# Minibinder mutations at the XerC core-binding domain

The target was the core-binding domain of the tyrosine recombinase XerC from Pseudomonas putida.

Target sequence: MKRQLEAYCAHLRNERQVSEHTLLGYRRDLEKVIAYCKEHGIAEWQALQIQQLRQLIARLHHHGQSPRSLARLLSAVRGLYRYLN

Starting binder sequence: MTMAELIRLLDELLGEYRRELARARISRAEREHLEQQRRAYEFLSEYVAEHFEALKGETDERDKADKERELYELGSYVASRMSDIIRFMKRNR

In silico complex, binder last:
Amino acid sequence: MKRQLEAYCAHLRNERQVSEHTLLGYRRDLEKVIAYCKEHGIAEWQALQIQQLRQLIARLHHHGQSPRSLARLLSAVRGLYRYLN
Amino acid sequence: MTMAELIRLLDELLGEYRRELARARISRAEREHLEQQRRAYEFLSEYVAEHFEALKGETDERDKADKERELYELGSYVASRMSDIIRFMKRNR
Repeated sequence: MKRQLEAYCAHLRNERQVSEHTLLGYRRDLEKVIAYCKEHGIAEWQALQIQQLRQLIARLHHHGQSPRSLARLLSAVRGLYRYLN
Repeated sequence: MTMAELIRLLDELLGEYRRELARARISRAEREHLEQQRRAYEFLSEYVAEHFEALKGETDERDKADKERELYELGSYVASRMSDIIRFMKRNR
């Protein structure tokens, strides 16, 4: 999972003029997803299911993550999956 | 506005966003970005609706009120963002 995250970040940097601030935000968001996956025995991006993503969002919301942070995380996940397809 | 009204507004905005995205004169890269955002807002709108419905089973009235407030804040943010983006797309027809 981490190698694909690094490839995606390099893709965004090289093929989009994404600011370093934006790129760091996406990296942080996707690392939260990887940490969640590690906790739950999910070893690859393709094995993460929509129900598990819903559970992650519910956890983050319960722990006080802002609406903006939740939306950014979902956008980052969607962008990564598009990149991997 | 009530949660029920907010949830109906979210549904209306998702429909309008999709229609305006099809009509906007924007780059392919920006269209892809805005579609990515639409799907994120759709996810969060469904989350708000589902968890609001689940609150009907909650017996602790203080906990129910706190959770409803948190859902309202999330739904309001999503509505505001979609409204801004729809306005942007309408200006770029």

Every structure and binding effect described here was predicted by computation, not measured.

## Trial 1: A40G and Y77L

We began with two binder mutations, A40G and Y77L. A40, in helix 2, rested against target L74, while Y77, in helix 3, lay against target P67 and R68. The pair underperformed the starting design badly in silico. No reliable bound arrangement emerged, so there were no new contacts to read. Glycine may have loosened the helix, or leucine may have covered too little surface.

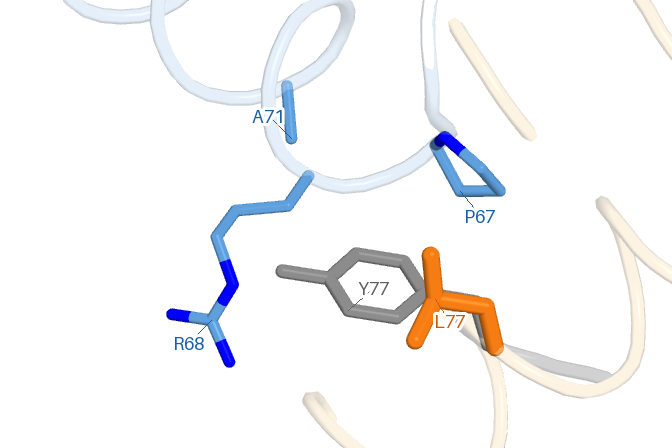
Y77L, overlaid on the earlier design's pose, with the old side chain in gray, the new one in orange, and target P67, R68 and A71 in blue. Dashes in these pictures mark polar contacts in a single prediction; a bond that most other predictions lack is treated as absent in the text.

## Trial 2: E70K

Next, E70K reversed the charge of a helix 3 residue that only grazed target H61. This was predicted to boost binding greatly, and it was carried forward. K70 hydrogen-bonded through its backbone to target H61 and also bonded to the backbone of target H62, while binder Q36 settled against target R82. Lysine's long, hydrogen-donating side chain probably suited this end of the target helix.

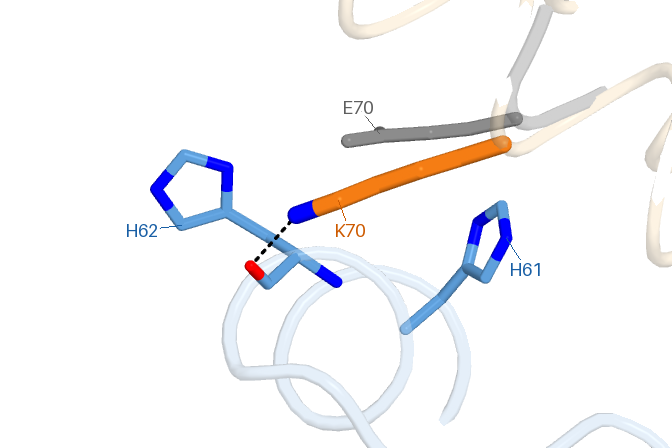
E70K beside target H61 and H62.

## Trial 3: Q36N and D66R

Q36N shortened the helix 2 residue touching target R82, and D66R changed a helix 3 residue with no lasting target contact. Together they outperformed the best design so far in silico, and both were kept. N36 now lay against target R78, while R66 found no steady partner. Elsewhere, binder E32 formed a salt bridge with target R16, binder L44 reached target L70, and binder K70 bonded to the backbone of target H61. The interface may have seated more closely, though neither mutation could be credited alone.

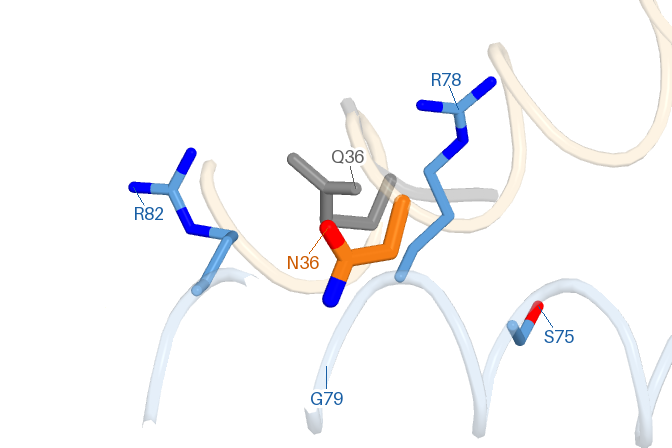
Q36N with target S75, R78, G79 and R82.

## Trial 4: F43A and Y77F

F43A removed a helix 2 ring nestled among target I50, L53, R54, I57 and L74, while Y77F removed the hydroxyl from the ring against target P67 and R68. The combination was predicted to diminish binding. F77 kept both contacts, but A43 merely brushed target L74, so an emptied hydrophobic pocket was the likelier cause.

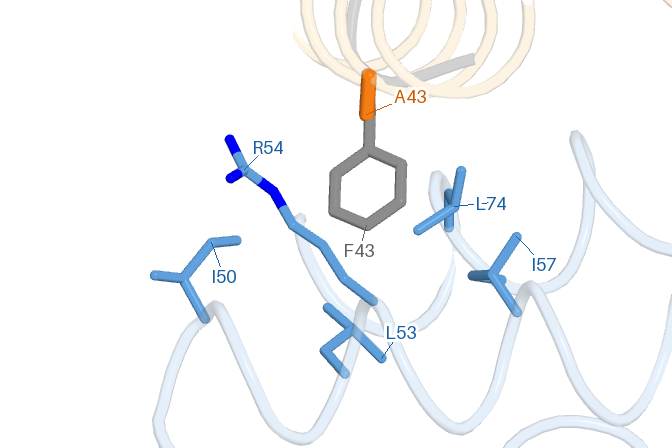
F43A among target I50, L53, R54, I57 and L74.

## Trial 5: H51Y and Y77E

H51Y altered a helix 2 residue that skimmed target A58, and Y77E replaced the ring against target P67 and R68 with an acid. In silico, this variant underperformed by a wide margin. Y51 had no stable contact, E77 retained only target P67, and binder R81 sat near the similarly charged target R68. Binder N36 and K70 also lost contacts. Losing the ring seemed a plausible explanation, but this trial could not separate the mutations.

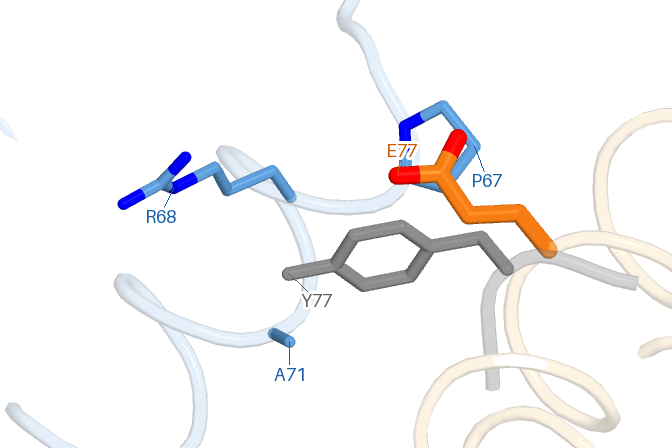
Y77E near target P67, R68 and A71.

## Trial 6: F43S

F43S put a small polar side chain in place of the ring lodged among target I50, L53, R54, I57 and L74. It underperformed the best design so far in silico. S43 made a hydrogen bond to target R78, which apparently could not repay the lost nonpolar packing.

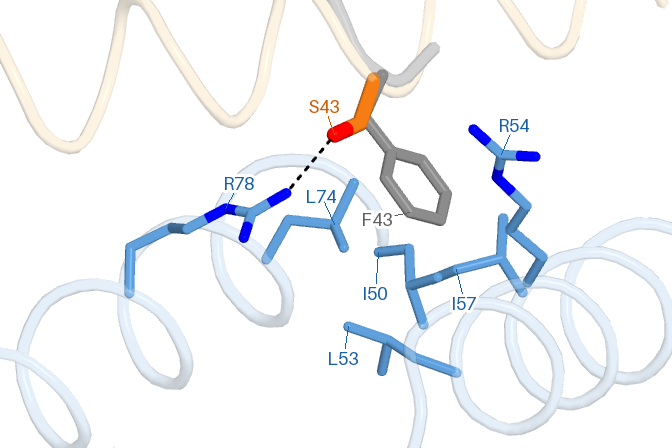
F43S with target I50, L53, R54, I57, L74 and R78.

## Trial 7: Y47T

One turn along helix 2, Y47T replaced a tyrosine that leaned on target I57, A58 and H61 and hydrogen-bonded to that histidine. The mutation was predicted to diminish binding sharply. The variant could not be placed on the target with confidence. Threonine has a hydroxyl too, but it probably lacked the reach and broad face of the ring.

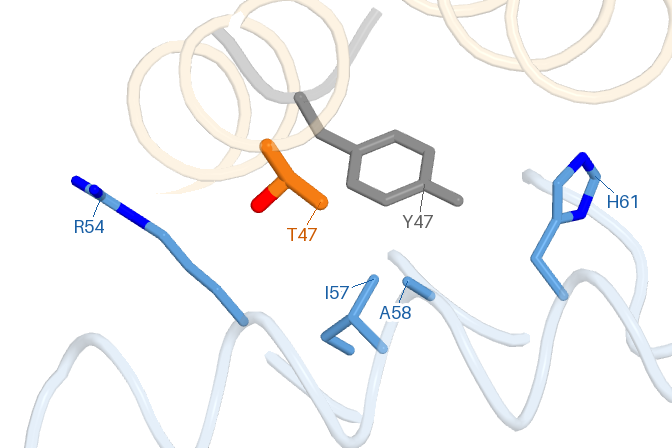
Y47T beside target R54, I57, A58 and H61.

## Trial 8: L71F and L74F

L71F and L74F enlarged two leucines in the binder's helix 3. The first scarcely reached target H61, and the second fitted against target H61, P67 and L70. The pair underperformed heavily in silico. F71 now pressed on target H61 and F74 kept the leucine's partners, but binder L44 lost target L70. The extra bulk may have wedged the surfaces apart.

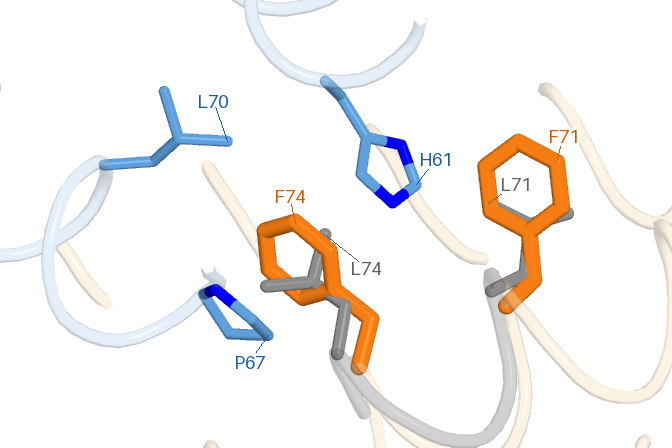
L71F and L74F with target H61, P67 and L70.

## Trial 9: L71M

L71M changed only the leucine that grazed target H61. Predicted binding stayed about level, and the mutation was not kept. Methionine made fuller contact with that histidine, a reminder that an added contact need not bring a benefit.

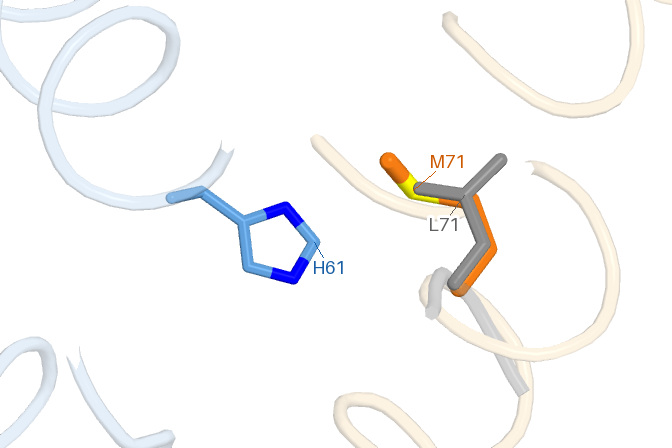
L71M next to target H61.

## Trial 10: N36E and E46Q

Back in helix 2, N36E added a charge where asparagine touched target R78, and E46Q neutralized a residue in faint contact with target R54. These mutations were predicted to diminish binding. E36 formed a salt bridge with target R82, but binder E32 lost its own bridge to that arginine, and binder L44 slipped off target L70. The new acid may simply have displaced an existing partner.

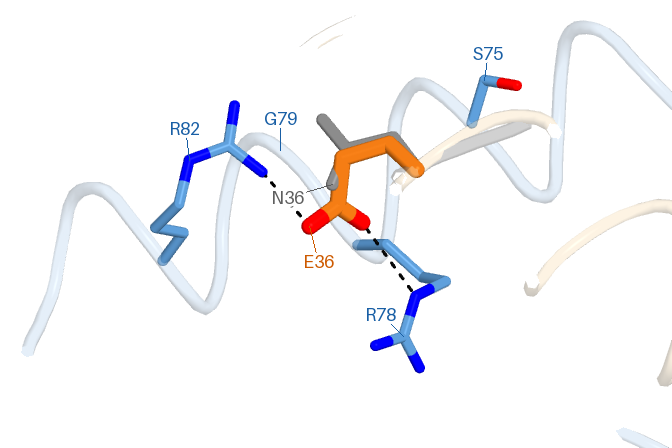
N36E with target S75, R78, G79 and R82.

## Trial 11: D60S

D60S changed a binder loop residue that had no regular contact with the target. The variant roughly matched the best design so far in silico and was set aside. Although binder E73 picked up target P67, S60 stayed clear of the interface, which probably explained the indifference.

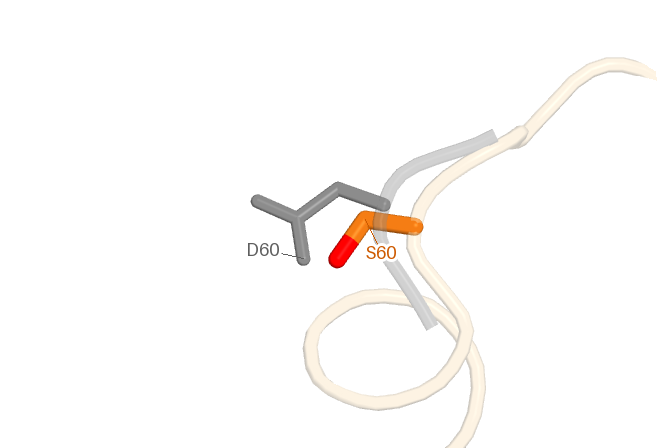
D60S, with no target residue near enough to draw.

## Trial 12: Y77E

Y77E then returned on its own, again replacing the ring against target P67 and R68. It was predicted to diminish binding severely, with no help from H51Y. Once more, E77 touched only target P67, and binder R81 approached target R68. Binder A40 and Y41 gained target A71, but binder N36, K70 and L74 lost contacts. An acid near an arginine might sound attractive, yet this patch appeared to prefer a ring to lie against.

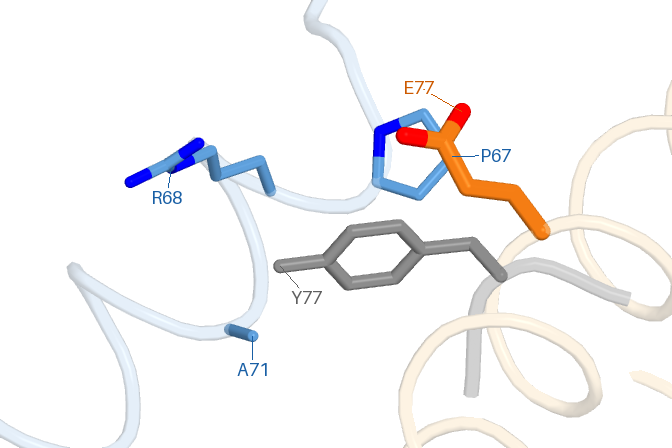
Y77E alongside target P67, R68 and A71.

## Trial 13: Y77F

Y77F, now alone, took just the hydroxyl from the same tyrosine against target P67 and R68. Computed binding hardly moved, and tyrosine stayed. F77 preserved both contacts, suggesting that the ring did the work. This also pointed to F43A as the costly mutation in trial 4.

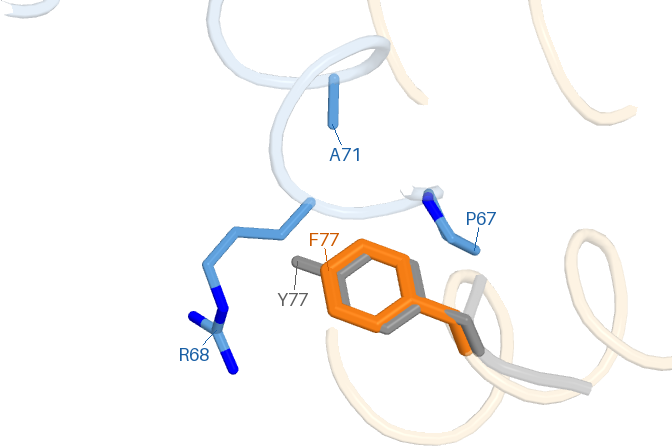
Y77F beside target P67, R68 and A71.

## Trial 14: N36T and L44F

In helix 2, N36T changed the residue against target R78, and L44F enlarged the leucine against target L70, A71 and L74. The result greatly underperformed the best design so far in silico. Both new residues kept those partners, but binder F43 lost target L53, and binder L74 lost target H61 and L70. Crowding by F44 was a reasonable guess, though threonine could have contributed.

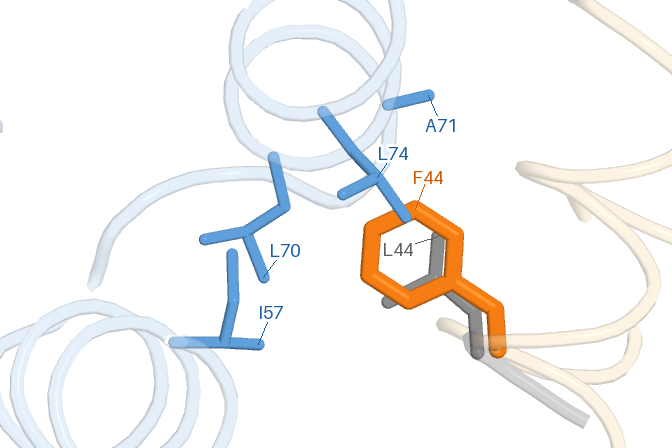
L44F among target I57, L70, A71 and L74.

## Trial 15: E46R

E46R reversed the charge of the helix 2 residue that lightly touched target R54. Binding was predicted to remain much the same, so glutamate was retained. R46 had no persistent partner, while binder E73 met target P67. Position 46 seemed to contribute little in this design.

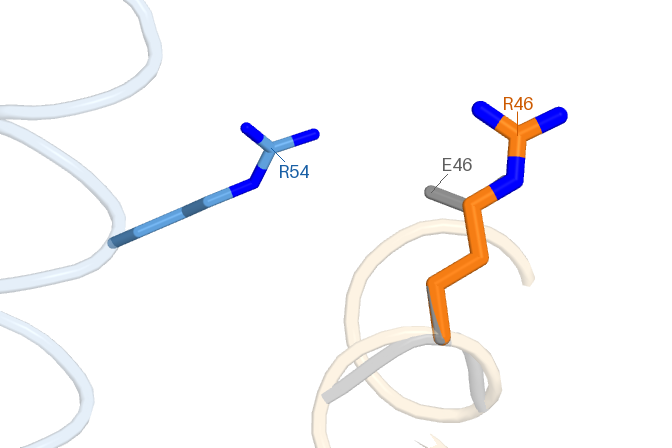
E46R near target R54.

## Trial 16: Y41V

Y41V shrank a helix 2 residue that only brushed target A71. The variant underperformed in silico. V41 made no steady target contact, and binder E32 lost its packing and salt bridge with target R82. The local contacts did not explain this well, although valine's poor fit to helices may have mattered.

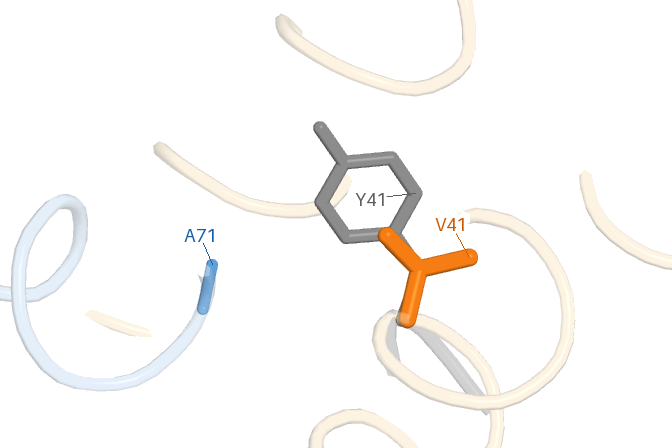
Y41V next to target A71.

## Trial 17: R39D

R39D swapped the charge of a helix 2 arginine that lay against target R78, positive beside positive. It outperformed the best design so far in silico and was kept. D39 still touched target R78 and formed salt bridges with both R78 and R82. Target R82 also gained a salt bridge from binder E35 and a hydrogen bond from binder N36, although it lost its bridge to binder E32 and came near the positive binder R38. Turning repulsion into attraction was the likely benefit.

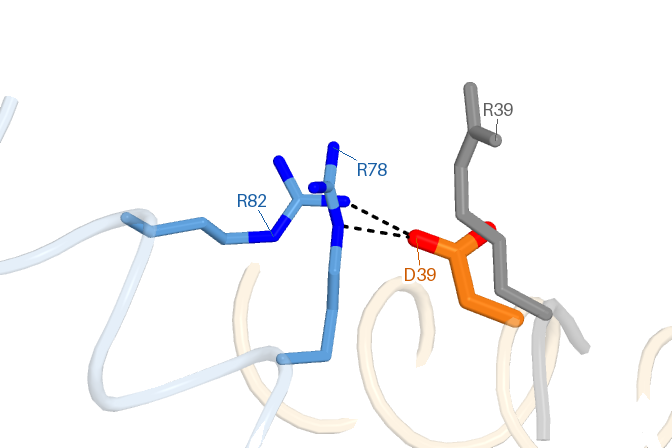
R39D with target R78 and R82.

## What the predictions favored

The best design overall carried E70K, Q36N, D66R and R39D. It far outperformed the starting design in silico, with a confidently predicted interface.

Final binder sequence: MTMAELIRLLDELLGEYRRELARARISRAEREHLENQRDAYEFLSEYVAEHFEALKGETDERDKARKERKLYELGSYVASRMSDIIRFMKRNR

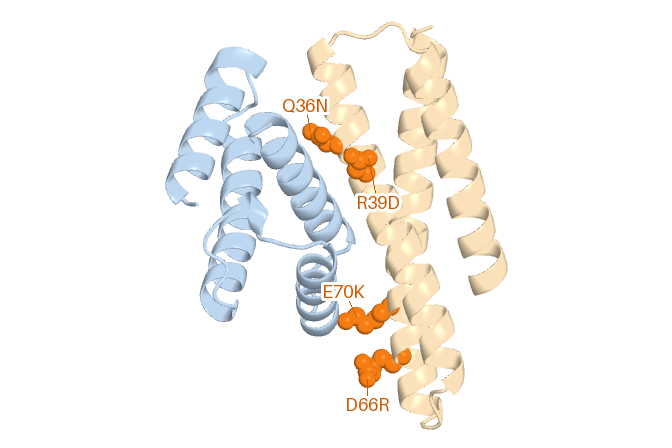
The final complex, with the target in pale blue, the binder in pale orange, and side chains that differ from the start as orange spheres.

The predictions favored a binder with a closely fitted hydrophobic core. Binder F43 filled the pocket around target I50, L53 and I57, and binder Y47 supplied both packing and a hydrogen bond at target H61. Binder position 77 did best with an aromatic ring, either tyrosine or phenylalanine, against target P67 and R68. Alanine at binder position 40 and leucines at 44 and 74 completed the core, though their alternatives were tested only in paired mutations.

Around that core, the predictions favored lysine at binder position 70, near target H61, and an acid at 39 facing target R78 and R82, supported by binder E35 and N36. Binder positions 46, 60 and 71 tolerated the single mutations tried. The changes to avoid were shrinking the binder's rings at 41, 43 or 47, placing an acid at 77, setting an arginine against target R78, and probably adding bulk where leucine already fitted.